# Tuning a nanobody against molybdenum cofactor guanylyltransferase

Target, a Rhodobacterales molybdenum cofactor guanylyltransferase (possibly one domain of it): MTAPWVMILAGGGSRRMGGTDKALLPLAGHPLIAHVRDRIEPQAGAVAVNTNTLGGLAGIDLPCHPDTLPDRPGPLAGILTAIRWARELGDQPFVITVPADAPFLPGDLIPRLMLAADDPAHHAALAASGGRLHPVCGLWPTALADDLDRAIRGGTRRVTDWTTAIDARTANFPATDPDPFYNVNTPEDLTRAAAYLDGTT

Starting nanobody: QVQLAETGGGLVQPGGARTLSCAASESISSLNILGWYRQAPGKPRELVAEINTEGITKYGDSLKGRFTISRDNAANTVNLQMNNLAPEDTALYYCNAKRITTTVSLGYWGQGTQVTVSS

Predicted starting complex, target first:
């Protein structure tokens, strides 16, 4: 099996970090999304970004794809975009999504998701750590495109509502310090992330 | 399919220097980003250095200016000069290339070359 396709989900992000797209905020001299990219590219065969930012993300050497279902924004729309991208453009049996705000993702994320799914073409899997699910960090069979489209159009908004309905599996990761799924939502989070990258504290 | 082959690994004394080289099966000018990653035992693969077609470089956070990436178009290689090596630099070093289209960033990887710094 060739290495999986991965879409970084940047489209539903918070704007708590001022007028700048959160994915582009500098962390240790590099955009936040570049830290995510560097963690997942060794595990991936192809990478792209889901963003609804007009013109994409400036200065990032990654192709950008807006939501394929733009009138119903939210994390499920980003996952649907990843599924369609991987199926229609790559003929892939499954796709990986990761959030754009998690700079410490595990180096074994994708193999662990595949192991948890057991049959990735037919079963989804989500990451978890410390008893907490990370629903947008997951593995999705691309055959689920029409099912997900119907769920979104039928009013499903929460990722966990959909993943429960499809009986998604769970990949459990150690809750380290920092947690591998630590995400940056506030300026304080960014400062803390920078301290972790310094590695001496 | 782009094939990448690393050379230059081996055993090095602390404080020593080494140059890694990566040969590509097609012209390196056709690849958008060339780079080096490393993986130490029990750790994730991490960025060491990358260089784009315009010569713009990026280095991993932990390297403290000791490493330099360069491209050699005549030899069709991408090279990593490593100076002042320490036991923490012991790792399997991988050459990486990226081809970026409007649809995808495709990654290609070598099999890796081991650098071992004696402790």
């Amino acid at each position: 099996m060739t290495a999986p396709w991965v879409m970084i989900l940047a489209g539903g992000g918070s704007r708590r970090m001022g007028g700048t797209d959160k994915a582009l905020l500098p962390l240790a001299g590099h955009p936040l999304i570049a830290h995510v990219r560097d963690r997942i590219e060794p595990q991936a065969g192809a990478v792209a970004v889901n963003t609804n930012t007009l013109g994409g993300l400036a200065g990032i050497d990654l192709p950008c794809h807006p939501d394929t279902l733009p009138d119903r924004p939210g994390p499920l729309a980003g996952i649907l975009t990843a599924i369609r991208w991987a199926r229609e453009l790559g003929d892939q049996p499954f796709v990986i999504t990761v959030p754009a705000d998690a700079p410490f993702l595990p180096g074994d994320l994708i193999p662990r998701l595949m192991l948890a799914a057991d049959d990735p073409a037919h079963h989804a899997a989500l990451a978890a750590s410390g008893g907490r699910l990370h629903p947008v960090c997951g593995l999705w069979p691309t055959a689920l495109a029409d099912d997900l489209d119907r769920a979104i159009r039928g009013g499903t908004r929460r990722v966990t509502d959909w993943t429960t309905a499809i009986d998604a599996r769970t990949a459990n990761f150690p809750a380290t310090d920092p947690d591998p799924f630590y995400n940056v939502n506030t300026p304080e989070d960014l400062t803390r992330a920078a301290a972790y990258l310094d590695g001496t504290t | 399919q782009v094939q990448l082959a690393e050379t230059g690994g081996g055993l090095v004394q602390p404080g020593g220097a080494r140059t890694l080289s990566c040969a590509a099966s097609e012209s390196i000018s056709s690849l958008n980003i060339l780079g080096w990653y490393r993986q130490a035992p029990g750790k994730p693969r991490e960025l060491v250095a990358e260089i784009n077609t315009e010569g713009i470089t990026k280095y991993g956070d932990s390297l403290k200016g000791r490493f330099t990436i360069s491209r050699d178009n005549a030899a069709n290689t991408v090279n990593l000069q490593m100076n002042n090596l320490a036991p923490e630099d012991t790792a399997l070093y991988y050459c990486n290339a990226k081809r970026i289209t409007t649809t995808v960033s495709l990654g290609y990887w070598g099999q890796g070359t081991q650098v071992t710094v004696s402790s």

The target's site includes a charged helix (Arg37, Asp38, Glu41, Pro42), a loop running into a strand (Ala44 to Ala48), another loop (Asp61 to His65), and hydrophobic Trp5, Trp85 and Leu89. Both chains are numbered sequentially, without an antibody scheme.

Every structure and binding outcome here is computed, not measured. Each mutant is built on and compared with the baseline, the best design so far.

## 1. T101R

The nanobody's Thr101, in CDR3, only grazes target Pro63. Engineered into the baseline, T101R loosens predicted binding. Arginine gains nothing, while binder Ile33 and Lys58 lose packing contacts, perhaps through a shift in pose. The starting design remains the baseline.

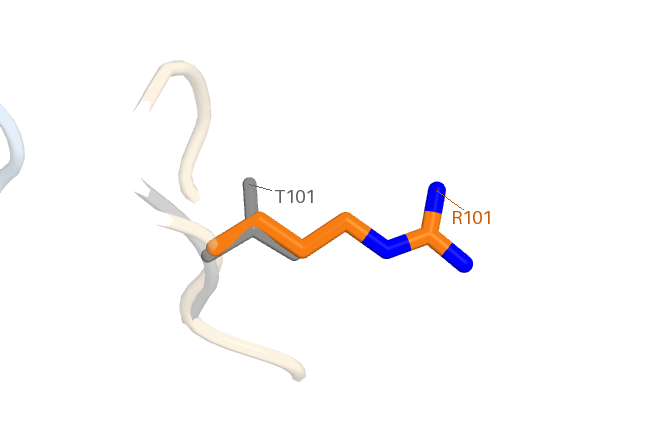
T101R, with the old side chain gray and the new orange; target residues, blue in other close-ups, are too distant to appear. Throughout, dashed lines are the polar contacts of just the one model drawn; only those that persist from model to model count as bonds in the text.

## 2. S105T

CDR3 Ser105 pairs its backbone with that of target Val47. Once S105T is made, the modelled interaction is severely undermined. No reliable complex emerges. Threonine branches right beside the backbone, which may crowd this close pairing.

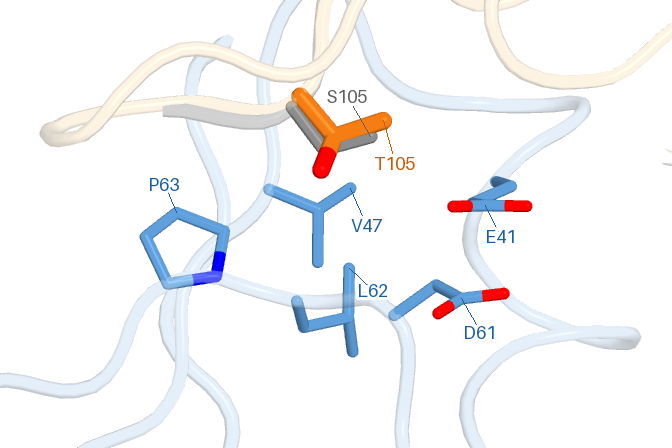
S105T beside target Glu41, Val47, Asp61, Leu62 and Pro63.

## 3. K98H, T103Y and S105W

In CDR3, Lys98 forms a salt bridge with target Glu41, Thr103 contacts target His65, Trp85 and Leu89, and Ser105 pairs with target Val47. Introducing K98H, T103Y and S105W is expected to lower binding sharply. The nanobody cannot be placed with confidence. Lost charge or added bulk could be responsible, but the swaps cannot be judged separately.

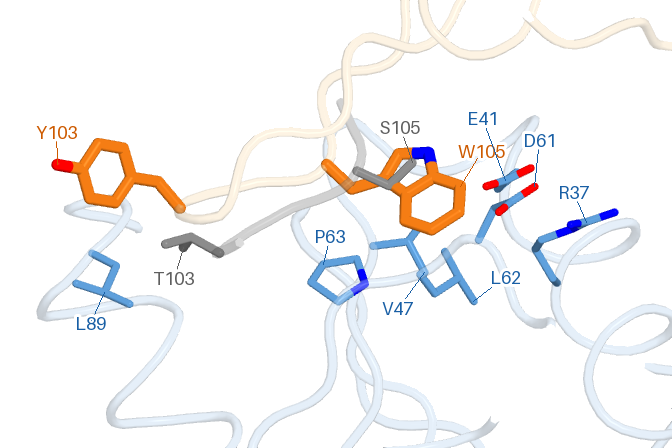
T103Y and S105W laid onto the baseline's pose, near target Val47, Pro63 and Leu89.

## 4. K58E

CDR2 Lys58 rests against target His30 and forms a salt bridge with target Asp38, close to target Arg37. It would seem that K58E leaves predicted affinity lower. Glutamate merely brushes His30, and losing the attraction to Asp38 is the likely cost.

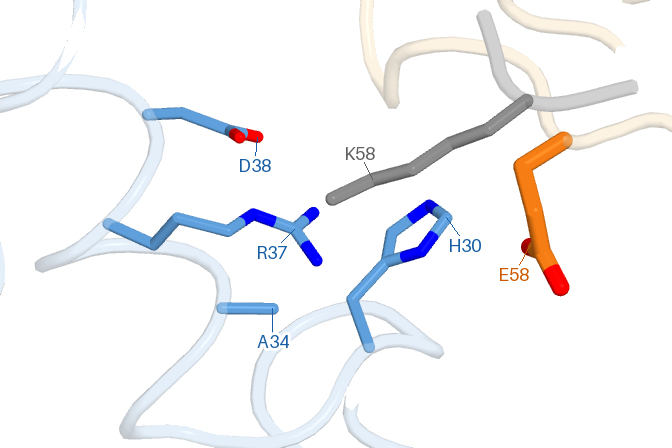
K58E with target His30, Ala34, Arg37 and Asp38.

## 5. T103E

CDR3 Thr103 hydrogen-bonds through its backbone to target His65 and Trp85 and leans on target Leu89. Built into the baseline, T103E preserves computed binding. Glutamate keeps these contacts and adds packing against His65. Backbone bonds probably make the position tolerant, but without a gain the swap is not kept.

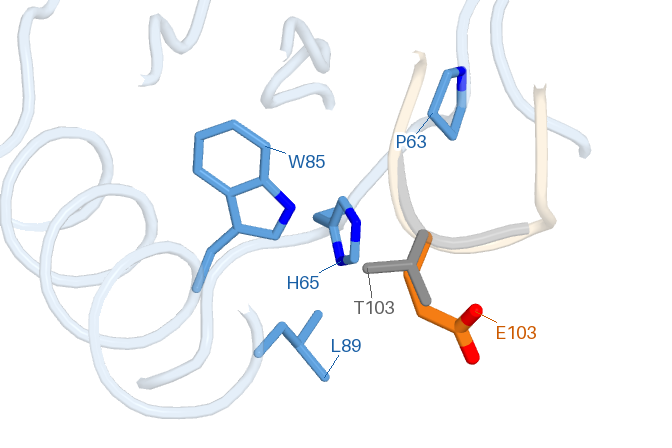
T103E among target Pro63, His65, Trp85 and Leu89.

## 6. Y59V

CDR2 Tyr59 scarcely reaches target His30. Once Y59V is made, the predicted interaction stays about level. Valine has no lasting target contact, and binder Lys58 slips off His30, suggesting that this edge matters little. The baseline stands.

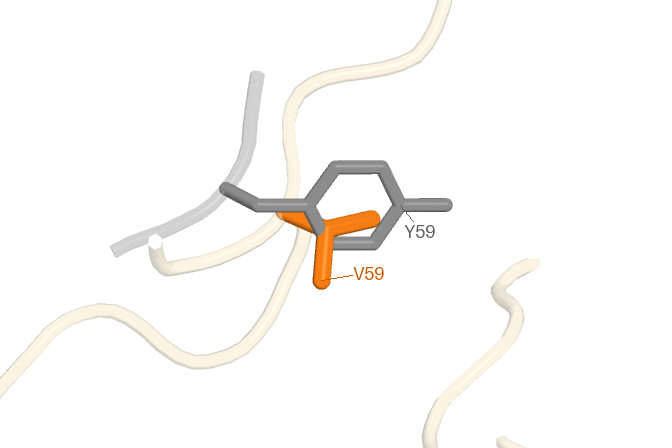
Y59V, with no target residue near enough to draw.

## 7. G107T

CDR3 Gly107 makes a backbone-to-backbone hydrogen bond with target Gly45. Introducing G107T is predicted to lower binding greatly. That bond survives, but binder Leu106 leaves target Ala46 and binder Ile33 leaves target Asp61. A short, branched, polar side chain may disturb how the loop sits.

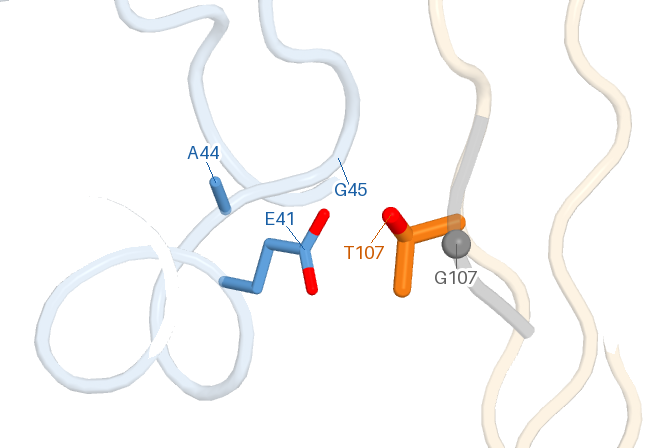
G107T next to target Glu41, Ala44 and Gly45.

## 8. K58Y, T101L and T102M

Binder Lys58 pairs with target Asp38, while CDR3 Thr101 and Thr102 skim target Pro63. Together, K58Y, T101L and T102M appear to leave computed affinity lower. Tyrosine hydrogen-bonds to target His30 and Asp38, and the other two remain peripheral. Hydrogen bonds may not repay the lost salt bridge, though no swap is isolated. Like charges also draw closer: binder Glu50 to target Glu41, and binder Lys98 to target Arg37.

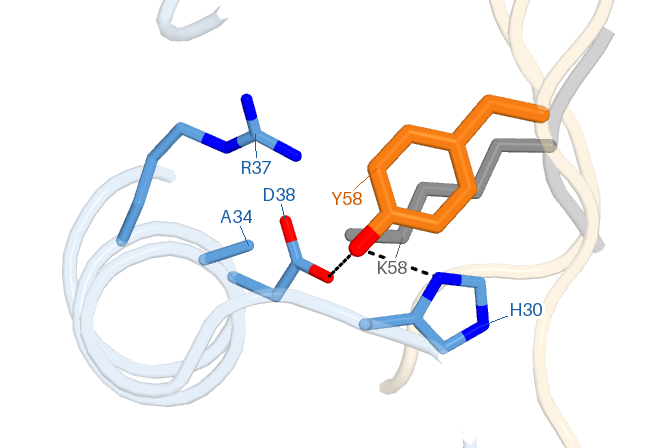
K58Y facing target His30, Ala34, Arg37 and Asp38.

## 9. E50T, K98M and G107S

Binder Glu50 and Lys98 form salt bridges with target Arg37 and Glu41 respectively, and binder Gly107 bonds to target Gly45. Engineered into the baseline, E50T, K98M and G107S loosen modelled binding drastically. No trustworthy pose results. Removing two salt bridges is a plausible cause, although serine may contribute.

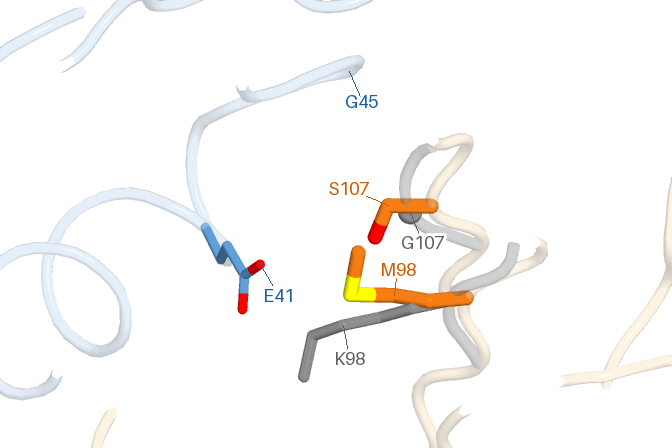
K98M and G107S laid onto the baseline's pose, by target Glu41 and Gly45.

## 10. E50Y

CDR2 Glu50 attracts target Arg37 but lies near like-charged target Asp38. Once E50Y is made, the computed interaction is essentially preserved. Tyrosine lies against Arg37 and hydrogen-bonds to it. With the repulsion relieved, this probably offsets the lost salt bridge. The baseline keeps glutamate.

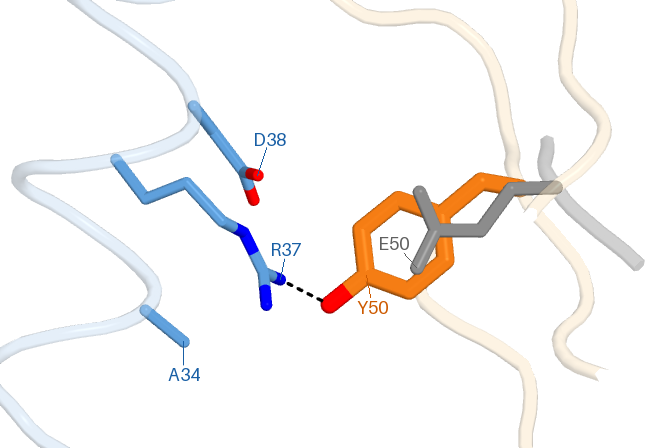
E50Y alongside target Ala34, Arg37 and Asp38.

## 11. I33Y, S105G and L106M

CDR1 Ile33 touches target Asp61, while CDR3 Ser105 and Leu106 meet target Val47 and Ala46. Introducing I33Y, S105G and L106M is expected to leave binding intact. Tyrosine hydrogen-bonds to Asp61, glycine keeps the backbone pairing, and methionine also reaches target Trp5, but binder Val104 loses target Trp85. Gains and losses may cancel, and none of the swaps is retained.

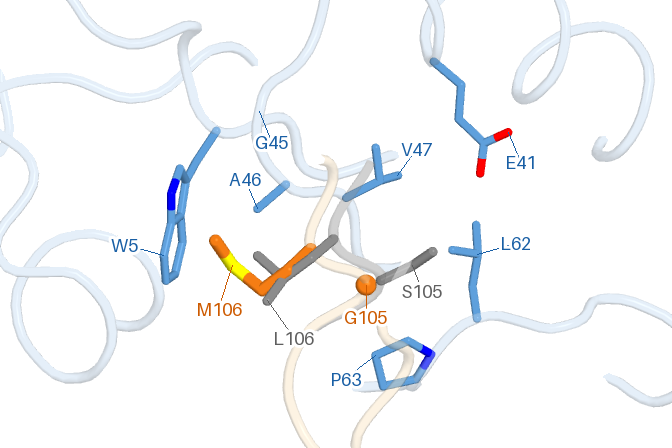
S105G and L106M near target Trp5, Ala46, Val47 and Pro63.

## 12. V104Y

CDR3 Val104 nestles among target Trp5, Ala46 and Trp85. It would seem that V104Y leaves predicted affinity higher, and this mutant becomes the baseline. Tyrosine keeps Trp5 and Ala46 but loses Trp85, and binder Leu106 lifts off Ala46. An aromatic ring may suit Trp5, but the contacts do not explain the gain.

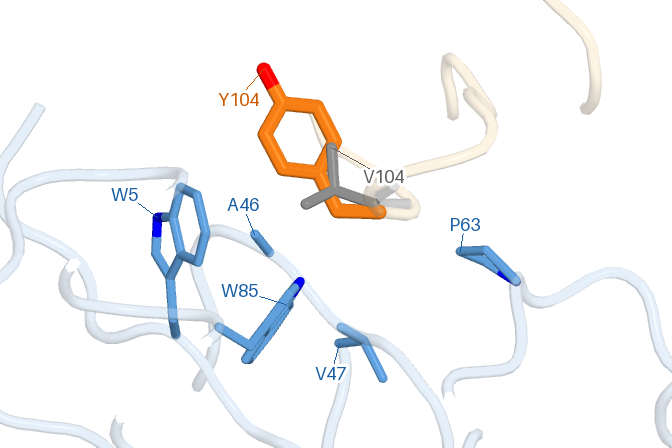
V104Y amid target Trp5, Ala46, Val47, Pro63 and Trp85.

## 13. G107L

CDR3 Gly107 offers only its backbone bond to target Gly45. Engineered into the baseline, G107L tightens modelled binding and is carried forward. Leucine keeps the bond and presses against target Glu41, Gly45 and Ala46. Framework Arg45 and Trp109 gain hydrogen bonds to the backbones of target Pro42 and Ala44, though some packing elsewhere is lost. Leucine is nonpolar and branches farther out than threonine, so it may fill space without crowding the backbone.

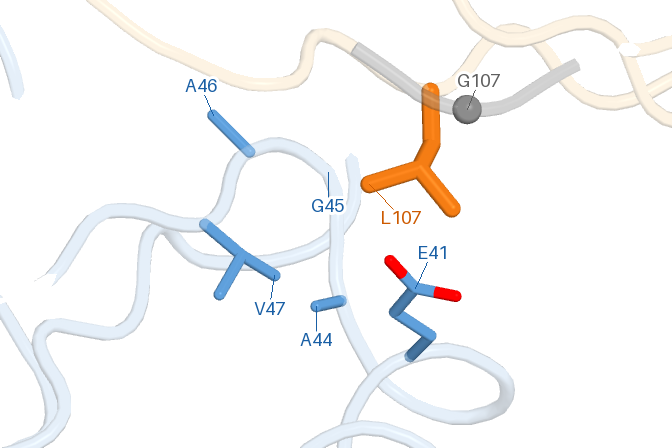
G107L against target Glu41 and Ala44 through Val47.

## 14. K58N

CDR2 Lys58 still holds its salt bridge to target Asp38. Once K58N is made, the predicted interaction is badly undermined. Asparagine finds no stable partner, and both new framework hydrogen bonds vanish. This again suggests that lysine's reach and positive charge matter.

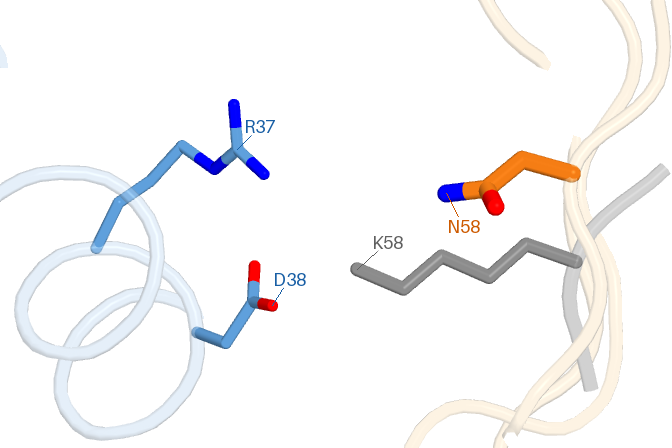
K58N opposite target Arg37 and Asp38.

## 15. I100H, Y104V and S105N

In CDR3, Ile100 touches target Asp61, Tyr104 covers target Trp5 and Ala46, and Ser105 pairs with target Val47. Introducing I100H, Y104V and S105N is predicted to raise binding, so all three enter the baseline. Histidine hydrogen-bonds to target Asp61, and the restored valine regains target Trp85. Asparagine keeps the pairing, bonds to the backbone of target Asp61 and meets target Pro63. The added polar contacts probably help, but no single swap can take the credit.

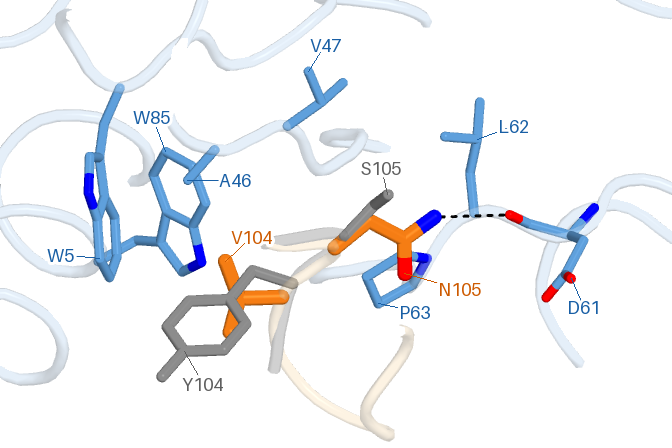
S105N and Y104V with target Trp5, Val47, Asp61, Pro63 and Trp85.

## 16. L107K

CDR3 Leu107 lies against target Glu41, Gly45 and Ala46. L107K would seem to leave computed affinity far lower, so leucine stays. No dependable complex is found. Despite nearby Glu41, this spot probably favors nonpolar packing over an added charge.

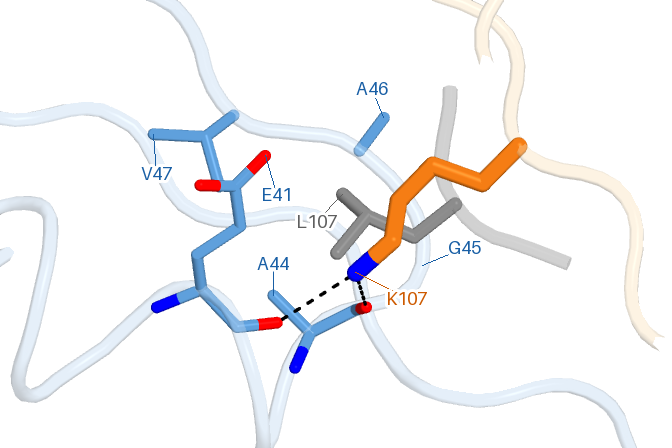
L107K by target Glu41 and Ala44 through Val47.

## The final design

Mutant 15 is the best overall, with predicted binding far above the start. Because position 104 returns to valine, its net swaps are I100H, S105N and G107L.

Final nanobody: QVQLAETGGGLVQPGGARTLSCAASESISSLNILGWYRQAPGKPRELVAEINTEGITKYGDSLKGRFTISRDNAANTVNLQMNNLAPEDTALYYCNAKRHTTTVNLLYWGQGTQVTVSS

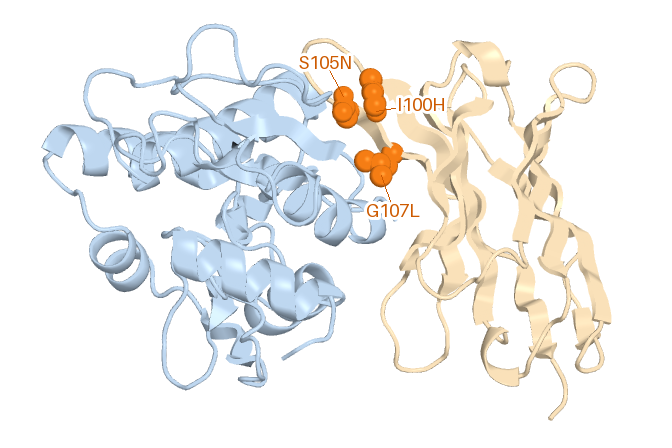
The final complex, with the target pale blue, the nanobody pale orange and the changed side chains as orange spheres.

## What this target wants from a binder

The predictions favor a CDR3 whose backbone pairs with target Val47 and Gly45 through positions 105 and 107, and bonds to target His65 and Trp85 through position 103. They favor leucine at 107 and valine or tyrosine at 104, against target Trp5 and Ala46. Hydrogen-bonding His100 and Asn105, tried only together and with Val104, appear to suit target Asp61.

Along the target's helix, the predictions favor keeping binder Lys58 opposite target Asp38, with the framework resting on target Pro42. Binder Lys98 opposite target Glu41 probably matters too, although it is never changed alone. The binder tolerates tyrosine at 50, valine at 59 and glutamate at 103.

The predictions argue against threonine at 105, threonine or lysine at 107, arginine at 101, and giving up the positive charge at 58. Judge each side chain separately, since position 107 rejects some replacements and rewards another.